The surface covered by this nanobody was mostly helical, with exposed polar side chains next to a small hydrophobic patch. It belonged to a four helix bundle protein from Bacteroidota. All structures and changes in binding described here were computed, not measured.

Target sequence: MHNYKELKIWKKSMDLVENIFQLIANFPDSEKYGLIYQIKRSAISVPSNIAEGAGRNSNKDFSRFLSISKGSLNELNTQLIISYRLNFIDSKVLDQLDDTINEIHKMIYKFNQSLDFK

Starting nanobody (VHH): QLQLQESGPGLVKPSETLSLTCTVSGGSVSELGYYWGWIRQPPGKGLEWIGHILGVYLTYYNPSLENRVTISVDTSKNQFSLKLSSVTAADTAVYYCARSRRYNGKELIIDVRGQGTLVTVSS

In silico complex, binder last:
């Protein structure tokens, strides 16, 4: 069992959530129940599933929840690309967020390799 | 009411780093949706946007300055800062810190500005 609050992947994902909430606070109110809602859900899901997996009794279960977090990162990335195409964010913002998402992907991959499935 | 106060040296030698701090009072640098930024006015010229930061690390810099500019936030001190490296006499200006926000997803508008501080680049 892991203390999820000490995991670098969890800490980095929490920073991502904070910046996503900062970003979408300036999106049009017309998207409150659409794109904004979906982005919030995807962003929160990333560290939430890391924490869920860390609470499991097996590394195999942990790895399955890490896969869910990776799925949520891809969903969030897609929603940010949509936001860019709708002119809610510019390319510099998208590039910075893409770099963060890719870093978390790499960190999850390395952490997952360190898990002992035996 | 939220107020912004610039602080830092008024004189910087050429080739050194200009470093300014903006202290936020009457509010929080962590408040959602606000951009914390810097503008400057060189003598006899108009205002020039330097850059700003949203949240922890989303930075936006004037392309003409971006190789020399760093803007950062210190939430524990309720401050944000500007570093401008490799300064020359052309960087002499009155520097202002500012808070900005988009209204209804539209253009970014400055809603609070500091009084400004003169920084002179001179040997």

Numbering runs sequentially along each chain and follows no antibody scheme. In the starting binder's CDR1, S30 and G33 made backbone hydrogen bonds to target Q22, G33 made another to N26, and L32 lay against F21 and Q22. CDR2 stretched from target E18, N19, Q22 and L23 across to V93, Q96, L97 and T100. Every replacement below was made in the binder, and each design was built from and compared with the running best, initially the starting nanobody.

## Design 1: L54→Y

L54 in CDR2 rested against target Q22 and L23, with its backbone hydrogen-bonded to N19. With tyrosine there, the design was predicted to bind worse and was dropped. It could not be placed reliably on the target, so crowding by the larger ring was only a plausible explanation.

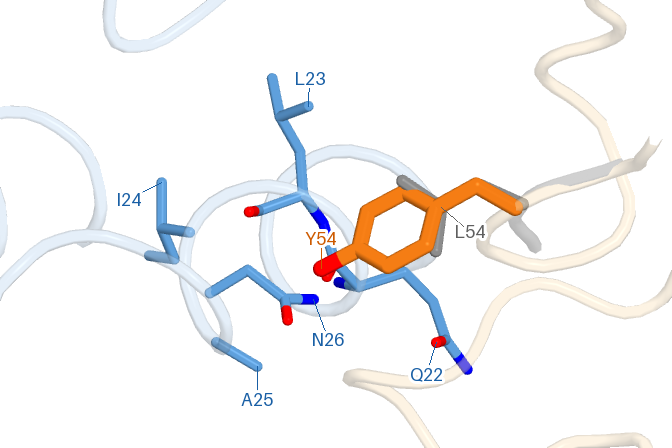
L54→Y laid onto the earlier pose beside target Q22, L23, I24, A25 and N26, with the old side chain gray, the new one orange and target residues blue. The close-ups each come from a single predicted structure, whose polar contacts are dashed; the text goes by what most predictions agree on, which may be fewer bonds.

## Design 2: E31→D

E31 in CDR1 only grazed target Q22. Shortening it to aspartate left predicted binding about the same, and E31 stayed. Aspartate kept both the charge and the marginal contact, which suggested that the extra methylene mattered little.

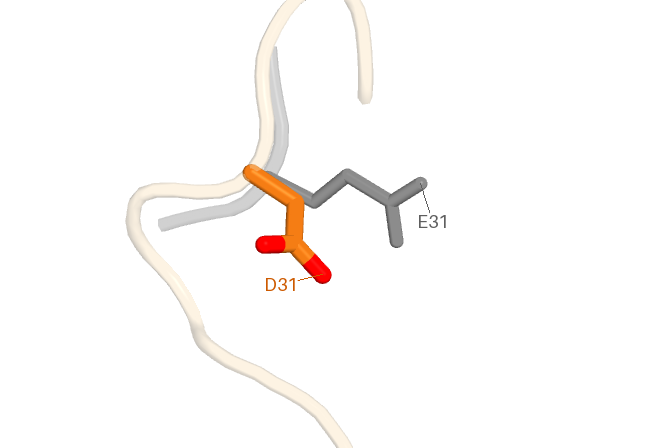
E31→D, with no target residue near enough to be drawn.

## Design 3: L58→V

L58 in CDR2 spanned two target helices, touching N19 on one and Q96 and L97 on the other. Valine was disfavored by the calculation, so leucine remained. No dependable pose emerged, but the shorter, beta-branched side chain may have been unable to fill the same space.

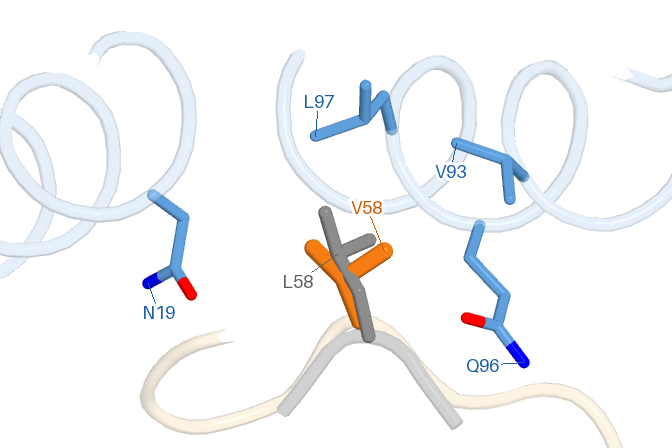
L58→V with target N19, V93, Q96 and L97.

## Design 4: Y34→F

Y34 in CDR1 had only a glancing contact with target Q22. Removing its hydroxyl made no appreciable difference to predicted binding, and the running best stood. Phenylalanine was equally peripheral, so the hydroxyl probably contributed little at the interface.

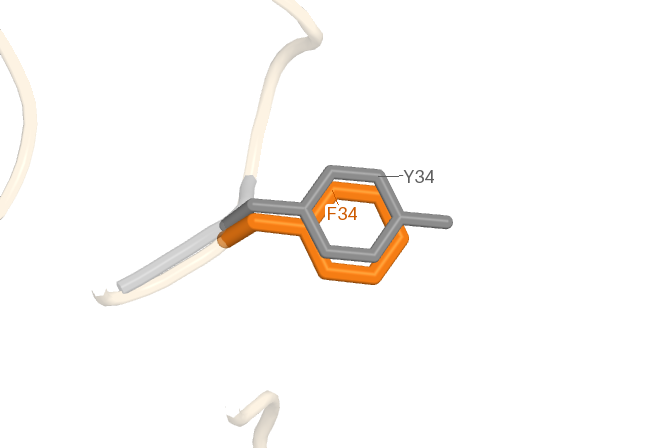
Y34→F, with no target residue within drawing range.

## Design 5: Y60→N

Y60 in CDR2 leaned on target V93. The asparagine design was a better predicted binder and became the running best. N60 sat against target K92, while in CDR3, binder R101 gained a hydrogen bond to the backbone of target A25. A small polar residue may have suited this charged edge better than a ring, or allowed the whole binder to settle differently.

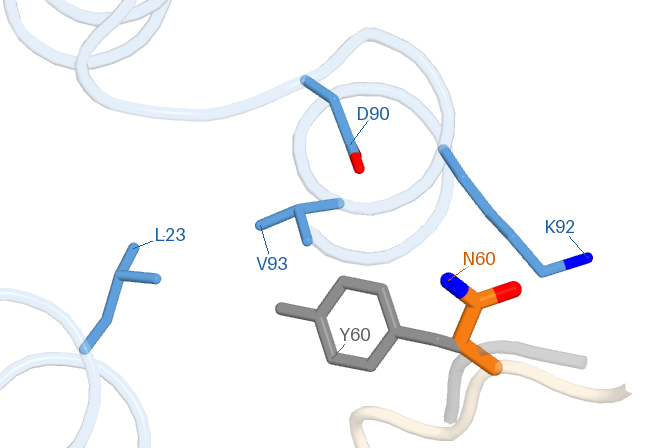
Y60→N with target L23, D90, K92 and V93.

## Design 6: G55→A

G55 in CDR2 lightly brushed target N19 and Q22. The alanine design was predicted to bind far worse and was discarded. Its pose was too uncertain to read contacts from. Glycine allows backbone angles and close approaches that other residues resist, and either could have mattered in this loop.

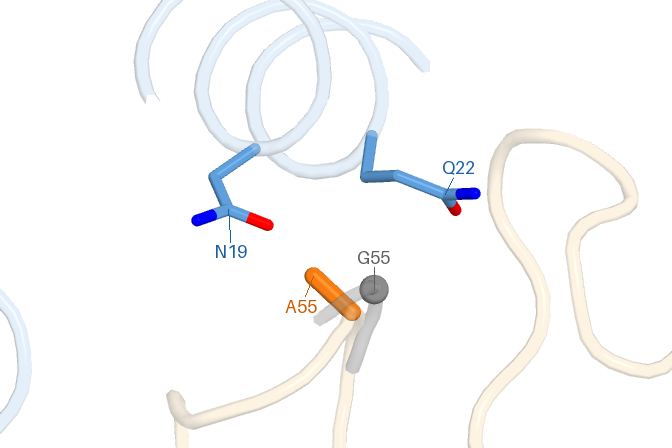
G55→A with target N19 and Q22.

## Design 7: G105→L

G105 in CDR3 shared a backbone-to-backbone hydrogen bond with target N26. Predicted binding was essentially unchanged with leucine, and the running best kept glycine. L105 just reached target N87, and binder L58 picked up V93, but the bonds from binder R101 to target A25 and from binder R102 to N26 disappeared. Gains and losses may have roughly cancelled.

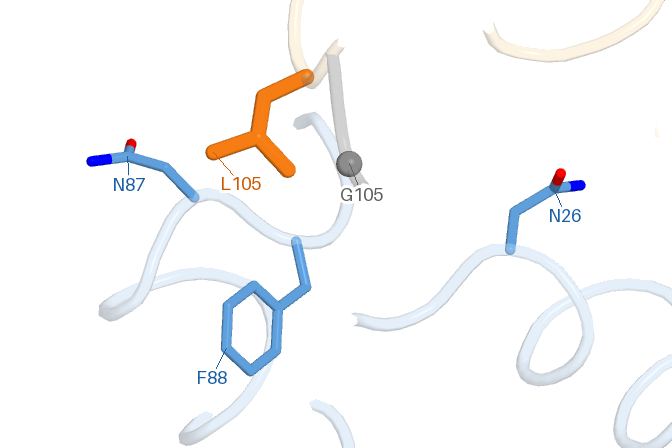
G105→L with target N26, N87 and F88.

## Design 8: Y57→S

Y57 in CDR2 lay across target N19, L97 and T100 and bonded to N19 through its backbone. Serine was favored by the calculation and was carried forward with N60. It kept the backbone bond and added a side-chain hydrogen bond to N19, although binder L54 lost its bond to N19 and L58 lost contact with target Q96. In this setting, the new polar contact apparently outweighed the lost packing.

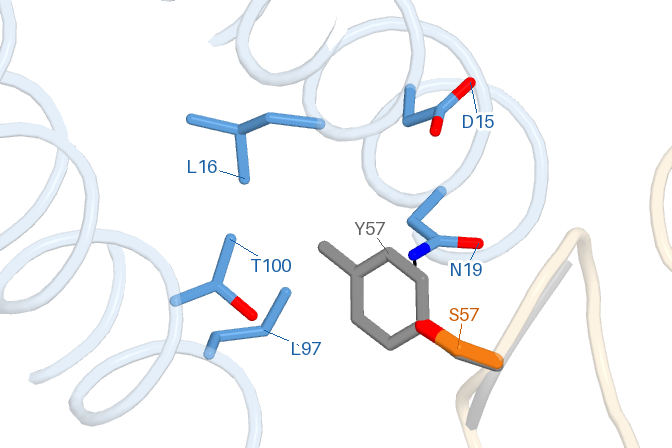
Y57→S with target D15, L16, N19, L97 and T100.

## Design 9: V56→T

V56 in CDR2 pressed against target E18 and made a backbone hydrogen bond to N19. Threonine gave a poorer predicted binder, leaving the running best as it was. T56 scarcely met N19, and neighboring S57 lost its backbone bond to that residue. The loop seemed less well seated, and a new hydrogen bond from binder N60 to target D90 evidently did not compensate.

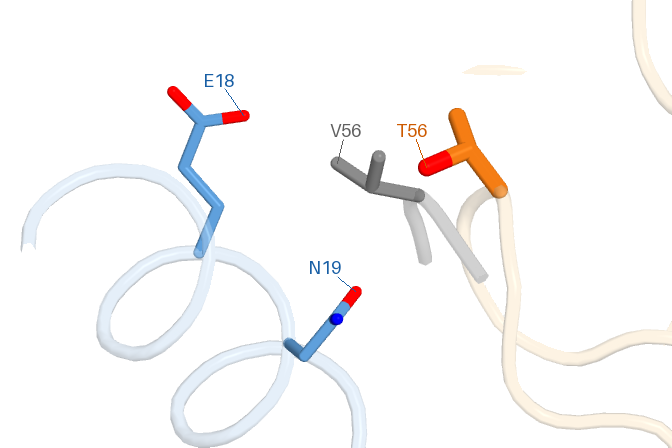
V56→T with target E18 and N19.

## Design 10: S57→L

S57 held target N19 through both its backbone and its hydroxyl. With leucine, the design was predicted to bind far more weakly, so serine stayed. L57 kept the backbone bond and touched N19, but binder V56 came away from target E18 and L58 from N19. The branched side chain could not replace the hydroxyl's bond and probably displaced its neighbors as well.

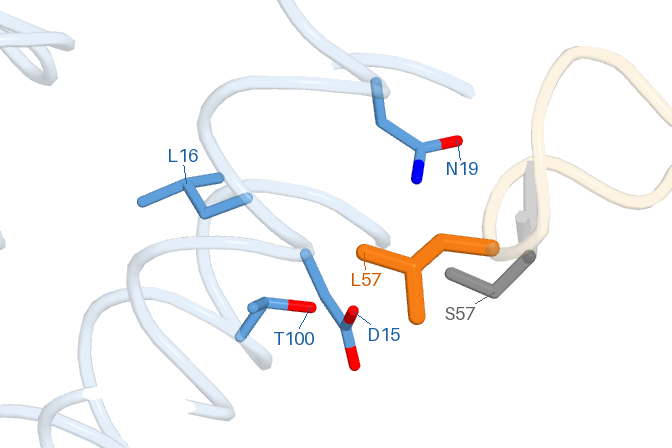
S57→L with target D15, L16, N19 and T100.

## Design 11: G33→K

The backbone of G33 in CDR1 bonded to both target Q22 and N26. Lysine was strongly disfavored by the calculation and was not kept. K33 contacted target A25 and retained the N26 bond, but the bond to Q22 was gone. A long side chain likely kept the backbone from lying as closely against the helix.

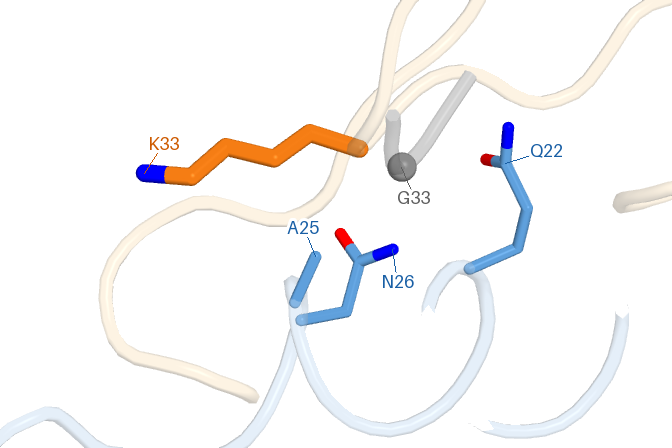
G33→K with target Q22, A25 and N26.

## Design 12: R102→L

R102 in CDR3 rested on target N26. The leucine design was predicted to bind more tightly, and L102 joined S57 and N60 in the running best. Leucine touched the same residue, so the contacts did not explain the gain. It may have offered similar packing without the cost of restraining a flexible, charged side chain.

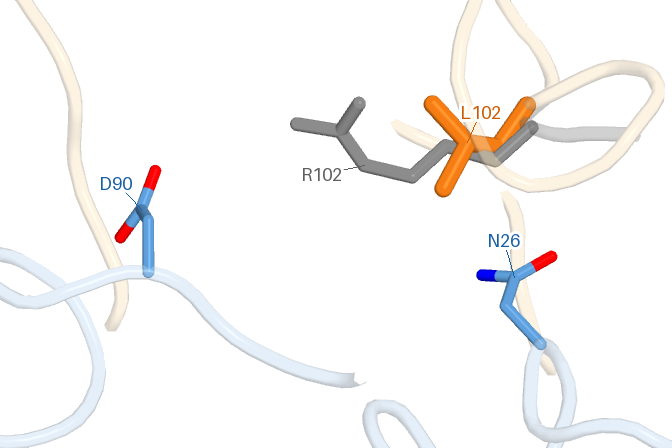
R102→L with target N26 and D90.

## Design 13: S57→Y

This replacement restored the starting tyrosine where S57 had bonded to target N19 by backbone and side chain. The design was predicted to bind worse, and serine was retained. Y57 covered target D15, N19, L97 and T100, kept the backbone bond and hydrogen-bonded to T100, while binder L54 regained its bond to N19. As in design 8, serine's direct bond seemed worth more in this loop than broader contact.

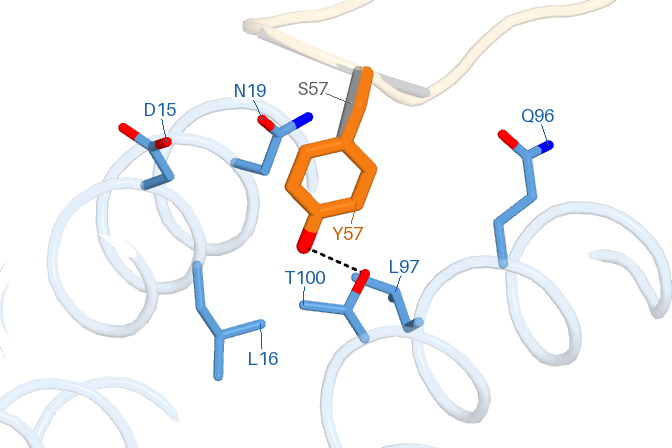
S57→Y with target D15, L16, N19, Q96, L97 and T100.

## Design 14: Y34→H/V56→T/S57→K

Before these replacements, binder Y34 skimmed target Q22, V56 lay against D15 and E18, and both V56 and S57 bonded to N19. The combination was a far poorer predicted binder and was rejected. H34 stayed peripheral, T56 added a side-chain bond to N19, and K57 lay against N19 with its charge near target K12. Binder L58 shifted from target N19 to L23, and T59 gained a bond to Q96. Repulsion between the lysines was a plausible contributor, though its effect was not isolated.

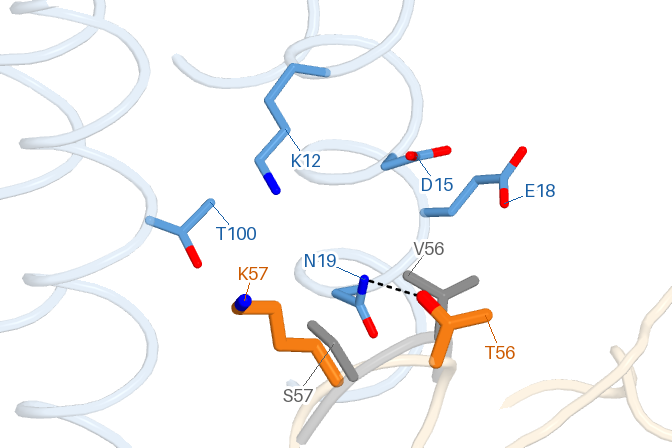
V56→T/S57→K with target K12, D15, E18, N19 and T100.

## Design 15: V56→K

V56 sat against the acidic target residues D15 and E18, with its backbone bonded to N19. Lysine was disfavored by the calculation, and valine stayed. K56 formed salt bridges with both acids and kept the backbone bond, so the contacts alone did not account for the result. Exposed salt bridges often fail to repay the cost of shedding water and immobilizing a lysine, which may have applied here.

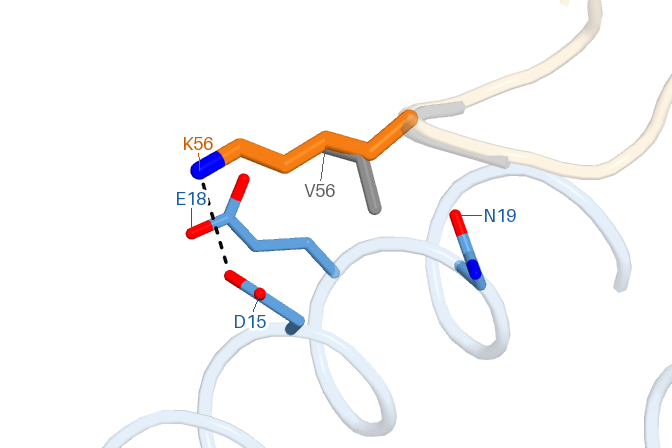
V56→K with target D15, E18 and N19.

## Design 16: V56→T

Threonine was tried alone again, now with L102 present, in place of the valine that touched target D15 and E18 and bonded to N19. The design was predicted to bind more weakly and was set aside. T56 bonded to N19 by backbone and side chain, and binder T59 gained a bond to target Q96. However, S57 lost its backbone bond to N19, and L58 moved from N19 to L23. Next to serine, threonine appeared to disturb the loop's hold on N19.

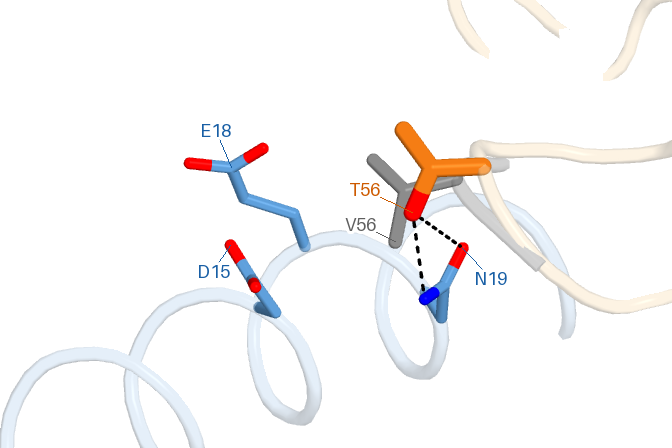
V56→T with target D15, E18 and N19.

## Design 17: V56→T/S57→Y/G105→L

In the running best, V56 touched target D15 and E18, V56 and S57 both bonded to N19, and G105 had no persistent target contact. The combination was predicted to bind better and became the running best. T56 hydrogen-bonded to target D15 and N19, while Y57 covered D15, N19, L97 and T100 and bonded to T100. Both kept their backbone bonds to N19. L105 settled against target P28 and F88, binder T59 gained a bond to Q96, and L58 lost contact with N19.

Individually, V56→T and S57→Y had been disfavored in this same background, and G105→L had been neutral in an earlier one. The replacements therefore seemed to depend on their surroundings, and none could be credited alone.

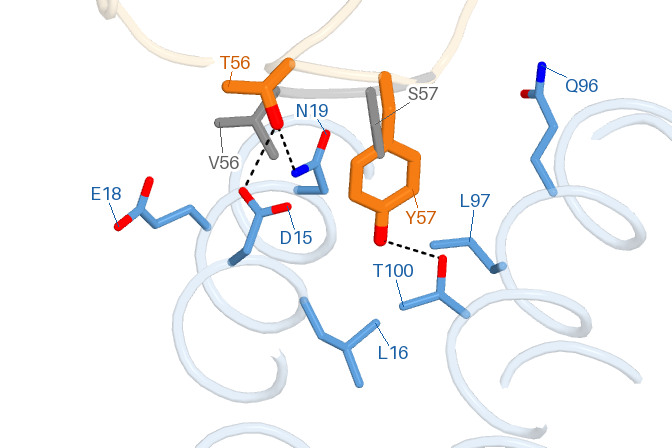
V56→T/S57→Y with target D15, L16, E18, N19, Q96, L97 and T100.

## What the predictions favored

Design 17 was the best overall and was predicted to bind far better than the start, with a confidently modelled interface. Its net replacements were V56→T/Y60→N/R102→L/G105→L.

Final nanobody: QLQLQESGPGLVKPSETLSLTCTVSGGSVSELGYYWGWIRQPPGKGLEWIGHILGTYLTNYNPSLENRVTISVDTSKNQFSLKLSSVTAADTAVYYCARSRLYNLKELIIDVRGQGTLVTVSS

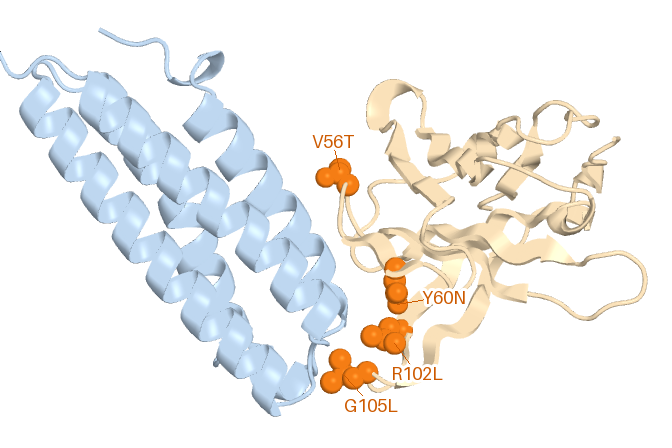
The final complex, with the target pale blue, the binder pale orange and side chains that differ from the start as orange spheres.

The predictions favored a binder that ran its backbone close to target N19, Q22 and N26 and surrounded those hydrogen bonds with nonpolar packing. That meant glycine at binder positions 33 and 55 and leucine at 54 and 58. Around this core, they preferred a small polar N60 beside target K92 and L102 over target N26. The best design also placed L105 against target P28 and F88, while conservative replacements at binder positions 31 and 34 made little difference.

Binder positions 56 and 57 were best chosen together: valine with serine, or threonine with tyrosine in the presence of L105. Both arrangements kept each residue's backbone bonded to target N19. The calculations argued against adding side chains at 33 or 55, enlarging 54 to tyrosine, shortening 58 to valine, putting leucine at 57, or placing lysine at 56 and possibly at 57.